# An antibody against a Hydrogenophaga secretion chaperone

The target is a type III secretion system chaperone from Hydrogenophaga, or possibly one domain of it. The binding site combines a loop with a neighboring, largely nonpolar patch of beta strands.

Target sequence: MFRFATHDPRRHLVDWLAAMRCAWYPVALDVALNPSQDPGSLLAAQCKVGTETVLLQHDLENRPDHARVVCVLGPLPGPDPLPMLLSLLQGNLLIALRGRGAVLGLEAGADAVCLTDELCLAEGAEAAFRVRLRHLASQAERWRRGLLFPEAWS

Starting antibody Fv: VH: QVQLVQSGGEVKKPGASVKVSCKASGYNFKNGLLSWVRQAPGQGLEWMGWILFYNGETNYEQKFQGRVTMTTDTSTGTAYMELRSLTSDDTAVYYCARERVRLRGYRLGFTFDVWGQGTTVTVSS VL: DIQLTQSPDSLAVSLGERATINCKSSQSLLYYSGSYNSLAWYQQKPGQPPKLLIYWATTRESGVPDRFSGSGSGTDFTLTISSLQAEDVAVYYCQQFDQFPLTFGGGTKVDIK

Predicted structure:
Amino acid sequence: MFRFATHDPRRHLVDWLAAMRCAWYPVALDVALNPSQDPGSLLAAQCKVGTETVLLQHDLENRPDHARVVCVLGPLPGPDPLPMLLSLLQGNLLIALRGRGAVLGLEAGADAVCLTDELCLAEGAEAAFRVRLRHLASQAERWRRGLLFPEAWS
Amino acid sequence: QVQLVQSGGEVKKPGASVKVSCKASGYNFKNGLLSWVRQAPGQGLEWMGWILFYNGETNYEQKFQGRVTMTTDTSTGTAYMELRSLTSDDTAVYYCARERVRLRGYRLGFTFDVWGQGTTVTVSS
Amino acid sequence: DIQLTQSPDSLAVSLGERATINCKSSQSLLYYSGSYNSLAWYQQKPGQPPKLLIYWATTRESGVPDRFSGSGSGTDFTLTISSLQAEDVAVYYCQQFDQFPLTFGGGTKVDIK
Repeated sequence: MFRFATHDPRRHLVDWLAAMRCAWYPVALDVALNPSQDPGSLLAAQCKVGTETVLLQHDLENRPDHARVVCVLGPLPGPDPLPMLLSLLQGNLLIALRGRGAVLGLEAGADAVCLTDELCLAEGAEAAFRVRLRHLASQAERWRRGLLFPEAWS
Repeated sequence: QVQLVQSGGEVKKPGASVKVSCKASGYNFKNGLLSWVRQAPGQGLEWMGWILFYNGETNYEQKFQGRVTMTTDTSTGTAYMELRSLTSDDTAVYYCARERVRLRGYRLGFTFDVWGQGTTVTVSS
Repeated sequence: DIQLTQSPDSLAVSLGERATINCKSSQSLLYYSGSYNSLAWYQQKPGQPPKLLIYWATTRESGVPDRFSGSGSGTDFTLTISSLQAEDVAVYYCQQFDQFPLTFGGGTKVDIK
């Protein structure tokens, strides 16, 4: 008897978002910028996790097995961003040394500091998905309070 | 063709309720947001709230919280907006509108690209 | 709540001339140091529902003529009709989508002089 693997990452994501009471939307694509991508293949959700607002994105066409998760932390500081950039690099190393998968970075075009992760949408991954989402929000809160990028790193 | 077709106009007395329907067709409405926006005579536009067709989740503007109820019937593609305890200040044209979600970078944008024809509700003593 | 103030309340412009409509936001609609402003413009002709013209302050909706352009950033925004046509007689509204509740400006009526 063959066992068919039922793999529907979009359905998994939608079911998990519903369980979290998190609204999600198909994203209207700019046809001029995305002429070959199937309309409705991109999904976005904005969820409140603890005190943080987290943006989730799922690109069914190009990255079907993972959702991108982003917490926007704030802008690069005014005239001299170098100390912040060094702190981001140090923060990434600390996150990695703790066995975490989240990444600090900059979103191109907006110069916004972001904390990102990629969350697996495989069958049975809901518990891991929730844990990593809560962890991302916790890390974002600590950044805002200066725990990841304190003046003590100067 | 994408359409939102609303129920006909109504005349109500103060203290009554009104329920306006909006039938969506020509697009995948089951995953979409539908907003209600009203316009009093000679006045601007006022956002009342939205409802998600698929699960009935709502977000009401504070002014209407407690007086408005938005519902959907996904089998027919119809949304409903009920406004209770009417006063003369509720006299307006009520629109349903498809809320289009746009994404630029990590920023969501909410615009209204398809509108129903409007339903006139008149509240008079 | 974010308040949007439009000016003027009405204007009359000769056919083929430039019409300029202003919208001022009580809070900045600019997201960080990028160029993304959470503002849209709508046209409403008599007896009709509104029609989306511009979003992200400057991006023209598909099918909207080139004579319509949006500009501005932060708190101050402008809709310009470069060469007014007879069919452009309408009331124009700005709308912010930076935060809920979504809010609209009070409108600017454009007529032919």

Numbering runs sequentially along each chain. Every structure here is computed, and every effect on binding comes from a model's assessment of the interface, with nothing measured. Each round mutates the running best, initially the starting antibody.

## The CDR-H3 and CDR-L1 loops

Round 1 puts lysine in place of heavy-chain Val101 and Arg102, and valine in place of heavy-chain Leu108, all in CDR-H3. Val101 rests on target Tyr25 and forms a backbone hydrogen bond with Ala28, Arg102 grazes target Val27, and Leu108 lies against target Tyr25, Gln46 and Leu55.

The mutations are predicted to make the binder far less sticky. No reliable pose emerges, perhaps because two nonpolar contacts are disturbed at once.

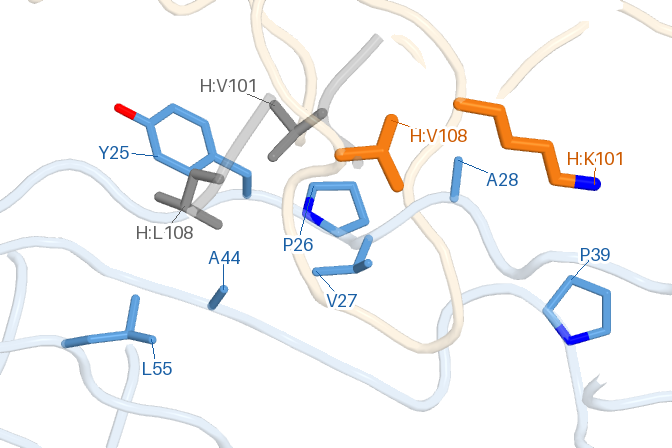
Heavy-chain Val108 and Lys101, overlaid on the earlier pose near target Tyr25, Ala28 and Leu55, with old side chains gray, new ones orange and target residues blue. These views use one predicted model apiece and draw its polar contacts as dashes; some don't hold up in repeat predictions, and the text doesn't count them.

Round 2 tries methionine in place of heavy-chain Arg102, tyrosine in place of heavy-chain Phe110, and leucine in place of light-chain Gly34 in CDR-L1. Arg102 skims target Val27, Phe110 presses on target Tyr25, and Gly34 brushes target Gly109 and Ala110.

This variant seems, in the model, to bind less strongly than the running best. Met102 stays peripheral, Tyr110 keeps its partner and Leu34 reaches target Ala110, but light-chain Tyr32 loses target Ala112. The contacts offer no clear explanation.

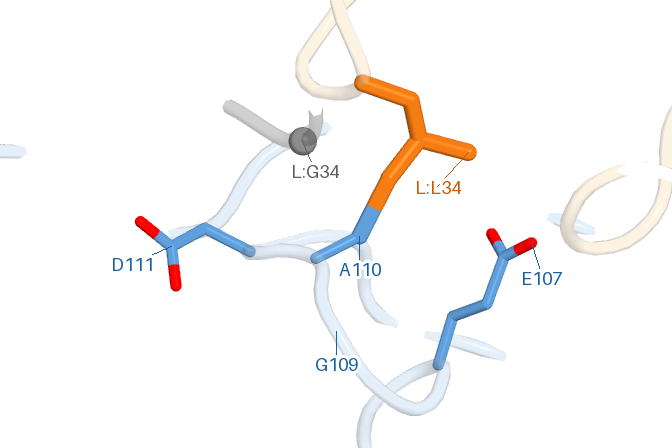
Leucine in place of light-chain Gly34, near target Gly109 and Ala110.

Round 3 brings tryptophan in place of heavy-chain Glu57, phenylalanine in place of heavy-chain Leu108, and leucine in place of light-chain Tyr32. Glu57, in CDR-H2, skims target Arg21 through Ala23. Leu108 meets target Tyr25, Gln46 and Leu55, while Tyr32 covers target Val72, Gly74, Pro75 and Ala112.

The combination is predicted to be very unfavorable for binding, and its placement is uncertain. Phenylalanine may fit poorly, or leucine may be unable to replace tyrosine's flat face.

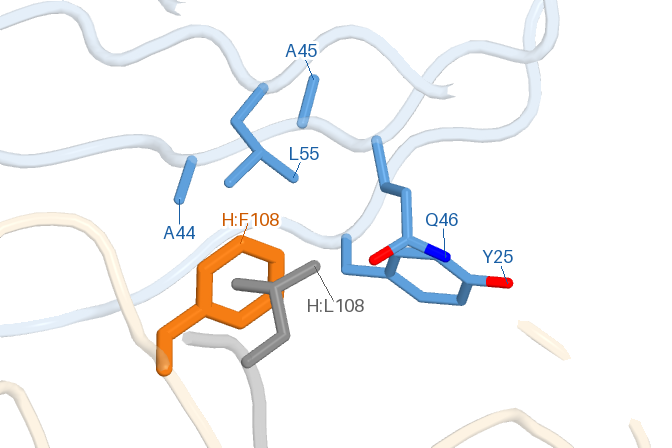
Phenylalanine in place of heavy-chain Leu108, near target Tyr25, Gln46 and Leu55.

Round 4 uses asparagine in place of heavy-chain Leu103, methionine in place of light-chain Tyr32, and alanine in place of light-chain Ser33. Leu103 leans on target Gln57, Tyr32 covers the target's Val72 patch, and Ser33 hydrogen-bonds to the backbone of target Ala110.

The computed association is strongly disfavored, with no dependable pose. Losing both the ring and serine's hydroxyl could loosen CDR-L1.

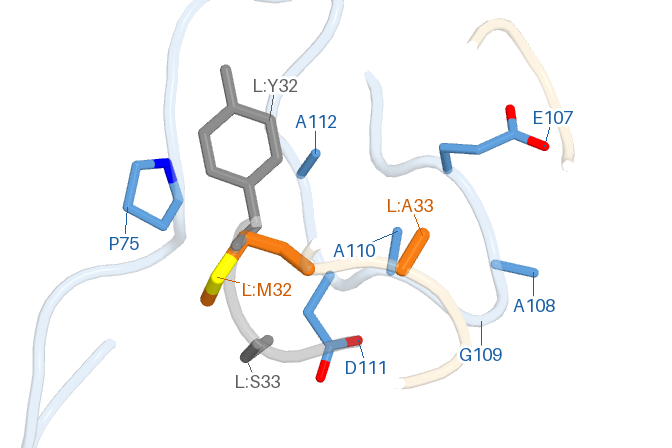
Light-chain Met32 and Ala33, overlaid on the earlier pose near target Pro75, Ala110 and Ala112.

## CDR-H2 and the surrounding loops

Round 5 places histidine at heavy-chain Asn28, arginine at heavy-chain Leu52 and alanine at light-chain Glu61. Only Leu52, in CDR-H2, reaches the target, lightly touching Trp24.

The binder is predicted to become stickier, and all three mutations enter the running best. Arg52 lies against target Trp24 and hydrogen-bonds to its backbone, while the other two remain out of contact. Light-chain Tyr32 gives up target Ala112. Arginine's long stem and hydrogen-bonding tip plausibly explain the gain, though it is not tested alone.

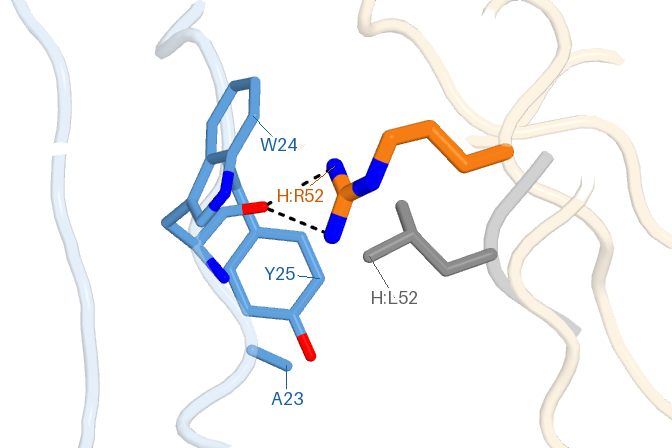
Arginine in place of heavy-chain Leu52, beside target Ala23, Trp24 and Tyr25.

Round 6 has serine in place of heavy-chain Glu57, proline in place of light-chain Tyr32, and histidine in place of light-chain Tyr55. Glu57 grazes target Ala23, and Tyr55, in the framework, has no steady partner. Tyr32 covers target Val72, Gly74 and Pro75 and now hydrogen-bonds to Arg144.

The variant appears to bind less strongly in the prediction. None of the new residues holds a contact, and heavy-chain Leu108 loses target Gln46. The missing Tyr32 ring is the likeliest cause.

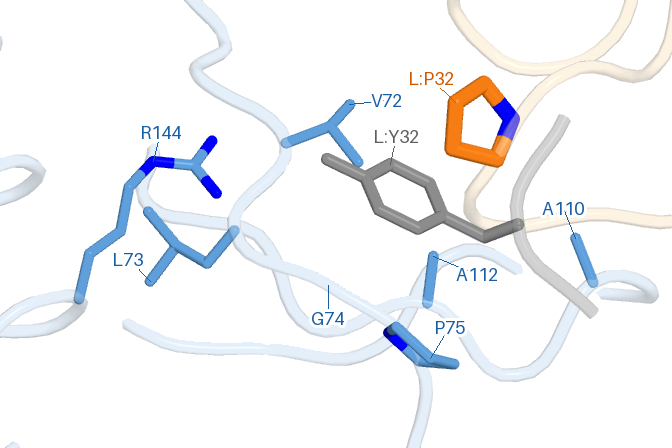
Proline in place of light-chain Tyr32, near target Val72, Pro75 and Arg144.

Round 7 tries asparagine in place of heavy-chain Leu33, which sits in CDR-H1 against target Tyr25, and valine in place of heavy-chain Leu103, which contacts target Gln57.

The pair is computed to be highly unfavorable for binding, and the model cannot settle on a pose. A polar amide may suit Tyr25's ring poorly, and valine has less reach than leucine.

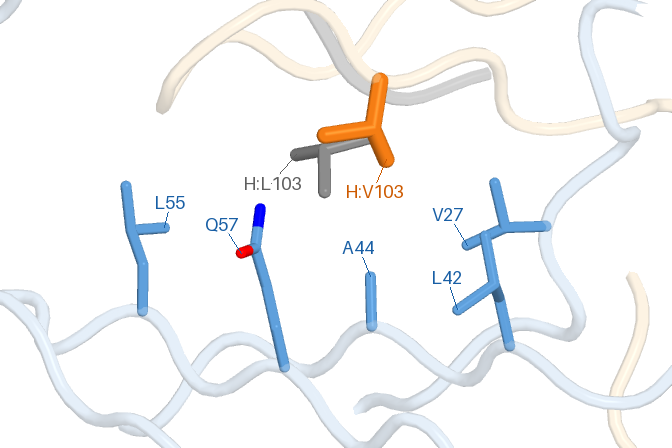
Valine in place of heavy-chain Leu103, near target Val27, Leu55 and Gln57.

Round 8 puts glutamate in place of heavy-chain Arg52, aspartate in place of heavy-chain Gly56, and lysine in place of light-chain Thr59. Arg52 holds target Trp24, while the others have no regular contact.

Association is predicted to be heavily disfavored. Glu52 merely brushes target Ala23 through Tyr25, and the other two stay clear. Gains elsewhere, including a hydrogen bond from light-chain Tyr31 to target Glu107, do not compensate. Glutamate cannot donate arginine's hydrogen bond, which probably matters.

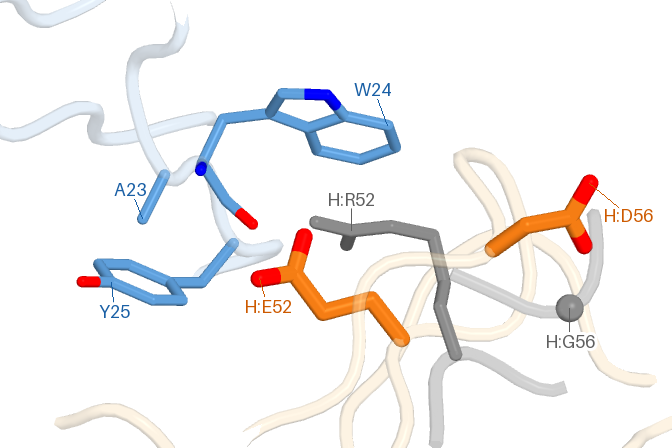
Heavy-chain Glu52 and Asp56, near target Ala23, Trp24 and Tyr25.

## The strand face and its borders

Round 9 introduces phenylalanine in place of light-chain Ser33 and aspartate in place of light-chain Tyr36. Ser33 now only skims target Ala110 and Asp111, and Tyr36 grazes target Glu107.

The modelled binder becomes much less sticky. Phe33 spreads across the target's Val72 patch and Asp36 makes no contact, while heavy-chain Tyr106 loses target Val72 and heavy-chain Leu108 loses target Leu55. The new ring may gain its place at CDR-H3's expense.

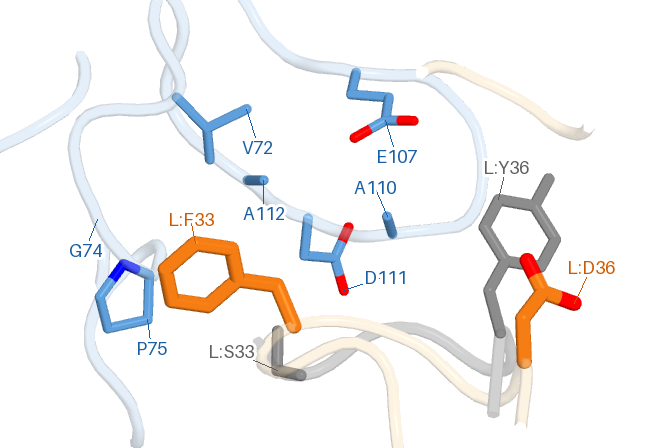
Light-chain Phe33 and Asp36, with target Val72, Pro75 and Glu107.

Round 10 has tyrosine in place of heavy-chain Leu103, arginine in place of heavy-chain Tyr106, and threonine in place of light-chain Ser35. Leu103 meets target Gln57, and Ser35 brushes target Gly109. Tyr106, in CDR-H3, spans target Leu55, Val70, Val72, Glu107 and Cys114.

It seems from the prediction that this variant binds far less strongly, with no trustworthy pose. Despite the nearby glutamate, Tyr106's site is mostly nonpolar and probably accommodates a charge badly.

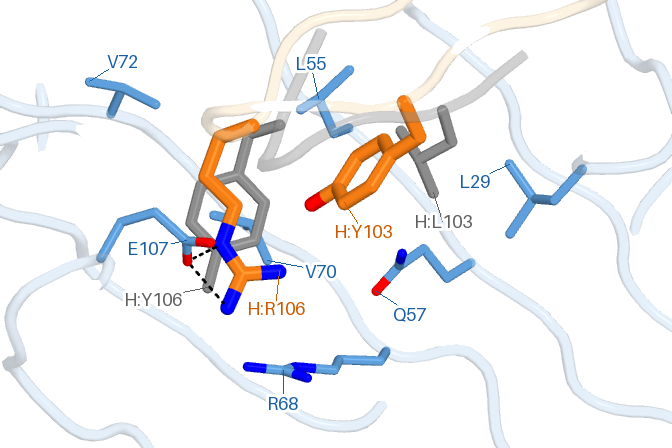
Heavy-chain Arg106 and Tyr103, near target Leu55, Gln57, Val70 and Glu107.

Round 11 changes three heavy-chain arginines, with methionine in place of Arg52, tryptophan in place of Arg100, and tyrosine in place of Arg104. Arg52 holds target Trp24, Arg100 rests on target Ala28, and Arg104 has no lasting contact.

The set is predicted to be very unfavorable, and docking becomes uncertain. Methionine, like leucine and glutamate, cannot supply Arg52's hydrogen bond, though the other mutations may contribute.

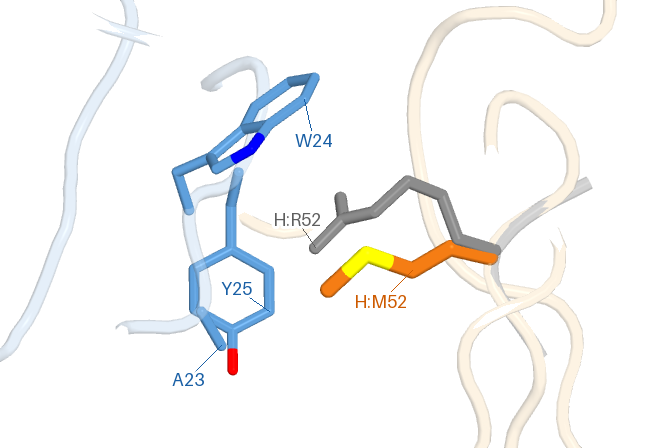
Methionine in place of heavy-chain Arg52, overlaid on the earlier pose beside target Trp24.

Round 12 pairs valine in place of heavy-chain Trp50 with tyrosine in place of heavy-chain Arg104. Trp50, in CDR-H2, lightly touches target Ala23 and Tyr25, while Arg104 is free.

The computed association is disfavored relative to the running best. Val50 loses contact and Tyr104 only grazes target Glu107. Heavy-chain Arg52 shifts its packing from target Trp24 to Tyr25, and heavy-chain Tyr106 loses target Val72. Trp50's bulk may help position its neighbors.

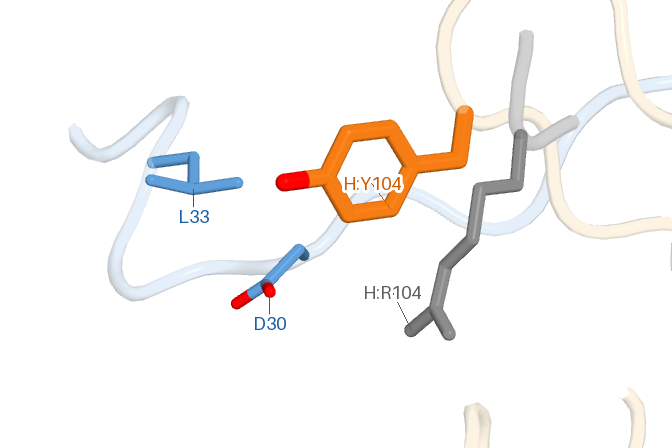
Tyrosine in place of heavy-chain Arg104, with target Asp30 and Leu33.

Round 13 uses phenylalanine in place of heavy-chain Tyr106, methionine in place of heavy-chain Leu108, and aspartate in place of light-chain Ser33. Tyr106 and Leu108 share target Leu55 among their strand contacts, and Ser33 skims target Ala110 and Asp111.

The binder is predicted to be less sticky. The pose shifts, and although new contacts form with target Gln57 and Ala44, both Phe106 and Met108 leave Leu55. Asp33 sits close to target Glu107, suggesting charge repulsion as well.

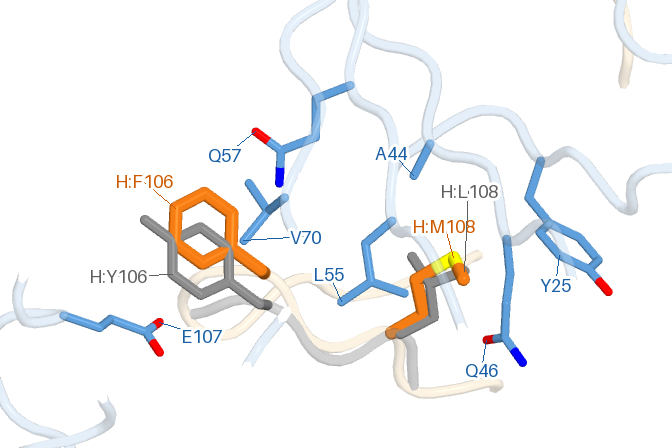
Heavy-chain Phe106 and Met108, among target Tyr25, Leu55, Val70 and Glu107.

Round 14 puts tryptophan in place of light-chain Tyr31, glycine in place of light-chain Tyr32, and aspartate in place of light-chain Phe100. Both tyrosines touch target Val72, with Tyr32 extending to Gly74, Pro75 and Arg144. Phe100, in CDR-L3, brushes target Tyr25.

The variant looks, computationally, to bind much less strongly and has no convincing placement. Glycine removes the Tyr32 side chain altogether, probably leaving its patch uncovered.

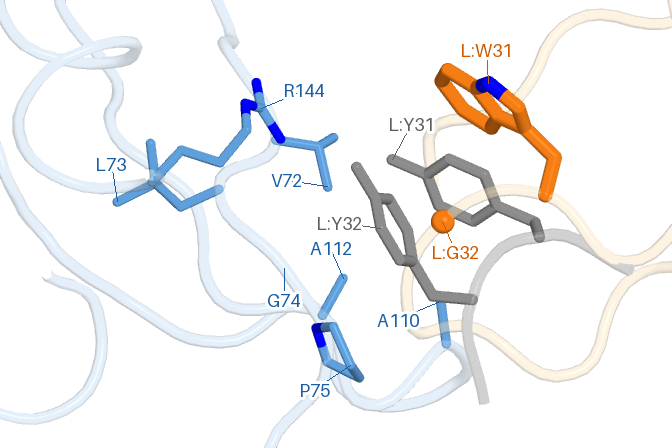
Light-chain Gly32 and Trp31, overlaid on the earlier pose near target Val72, Gly74 and Pro75.

## The rim of the interface

Round 15 tries tyrosine in place of heavy-chain Arg100, threonine in place of light-chain Tyr31, and glycine in place of light-chain Tyr36. These residues touch target Ala28, Val72 and, faintly, Glu107, respectively.

The mutations are predicted to be strongly unfavorable, leaving the pose unresolved. Removing two rings may undermine CDR-L1, or an aromatic may fit poorly beside Ala28.

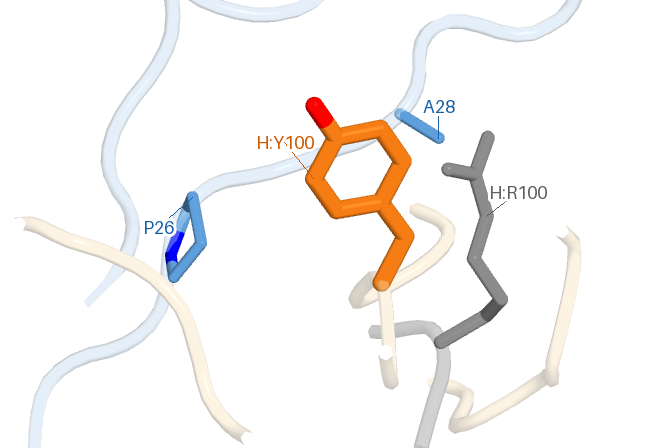
Tyrosine in place of heavy-chain Arg100, near target Pro26 and Ala28.

Round 16 has threonine in place of heavy-chain Arg102, which grazes target Val27 and Ala28, and glycine in place of light-chain Ala57, a CDR-L2 residue with no steady contact.

The predicted association is favored over the running best, and both mutations are kept. Their own contacts are unchanged, but heavy-chain Tyr54 now rests on target Trp24 and heavy-chain Leu108 reaches target Ala44. Threonine, shorter than the other residues tried here, may help CDR-H3 settle, although Gly57 could also be responsible.

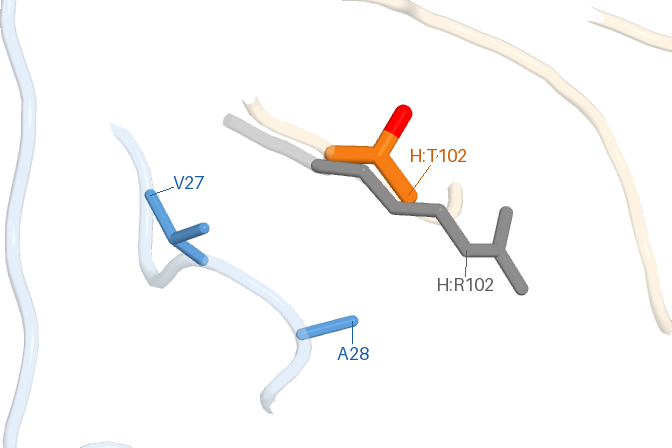
Threonine in place of heavy-chain Arg102, beside target Val27 and Ala28.

Round 17 brings leucine in place of heavy-chain Glu99, lysine in place of light-chain Ser35, and tryptophan in place of light-chain Phe100. Only Phe100 reaches the target, skimming Tyr25.

The model makes this binder stickier, so all three are carried forward. Trp100 still only skims target Tyr25 and the others remain out of contact, so the contacts do not explain the gain.

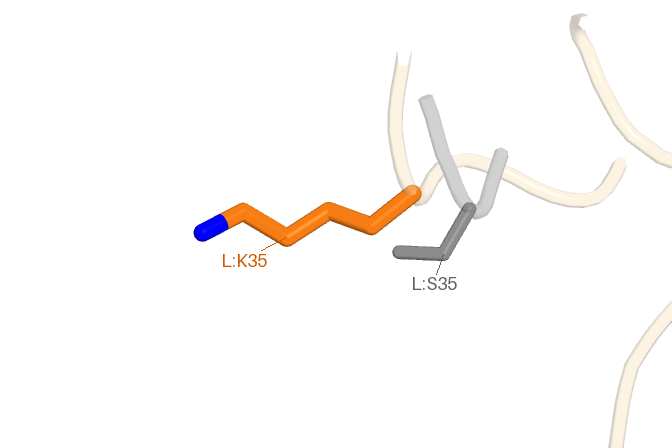
Lysine in place of light-chain Ser35, with no target residue near enough to draw.

## The whole interface

The best design combines the mutations from rounds 5, 16 and 17. It is predicted to bind far better than the starting antibody, and its interface is modelled with confidence.

Final sequence: VH: QVQLVQSGGEVKKPGASVKVSCKASGYHFKNGLLSWVRQAPGQGLEWMGWIRFYNGETNYEQKFQGRVTMTTDTSTGTAYMELRSLTSDDTAVYYCARLRVTLRGYRLGFTFDVWGQGTTVTVSS VL: DIQLTQSPDSLAVSLGERATINCKSSQSLLYYSGKYNSLAWYQQKPGQPPKLLIYWGTTRASGVPDRFSGSGSGTDFTLTISSLQAEDVAVYYCQQFDQWPLTFGGGTKVDIK

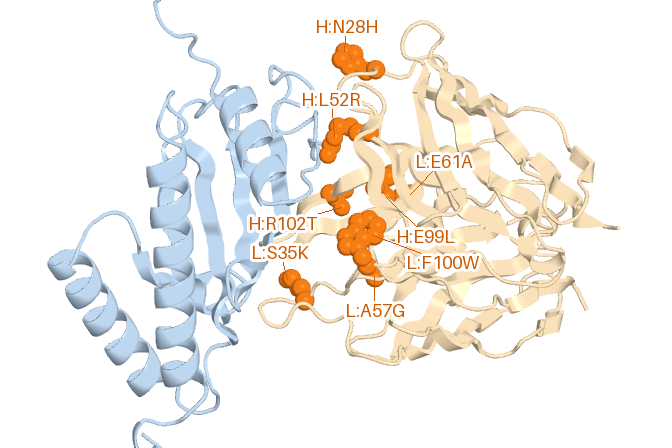
The final complex, with the target pale blue, the binder pale orange and side chains that differ from the start as orange spheres.

Because mutations arrive in groups, single-position preferences remain inferences. On the target's loop, the predictions favor surrounding Tyr25 with nonpolar and aromatic side chains, here heavy-chain Leu33, Trp50, Val101, Leu108 and Phe110. Target Trp24 suits a long hydrogen-bond donor and a ring, heavy-chain Arg52 and Tyr54. Target Ala28 takes packing from heavy-chain Arg100 and a backbone hydrogen bond from Val101.

On the strands, they favor tyrosine at heavy-chain 106 over target Leu55, Val70, Val72 and Cys114, with leucine at heavy-chain 108 alongside. Light-chain Tyr32 supplies a flat ring for target Val72, Gly74 and Pro75, while the hydroxyls of light-chain Tyr31 and Ser33 suit target Glu107, to which both hydrogen-bond in the final model.

The predictions argue against stripping those rings, reshaping heavy-chain Leu103 or Leu108, crowding light-chain position 33, and putting acidic side chains beside target Glu107 or Trp24. They favor keeping the central contacts intact and making changes around the rim.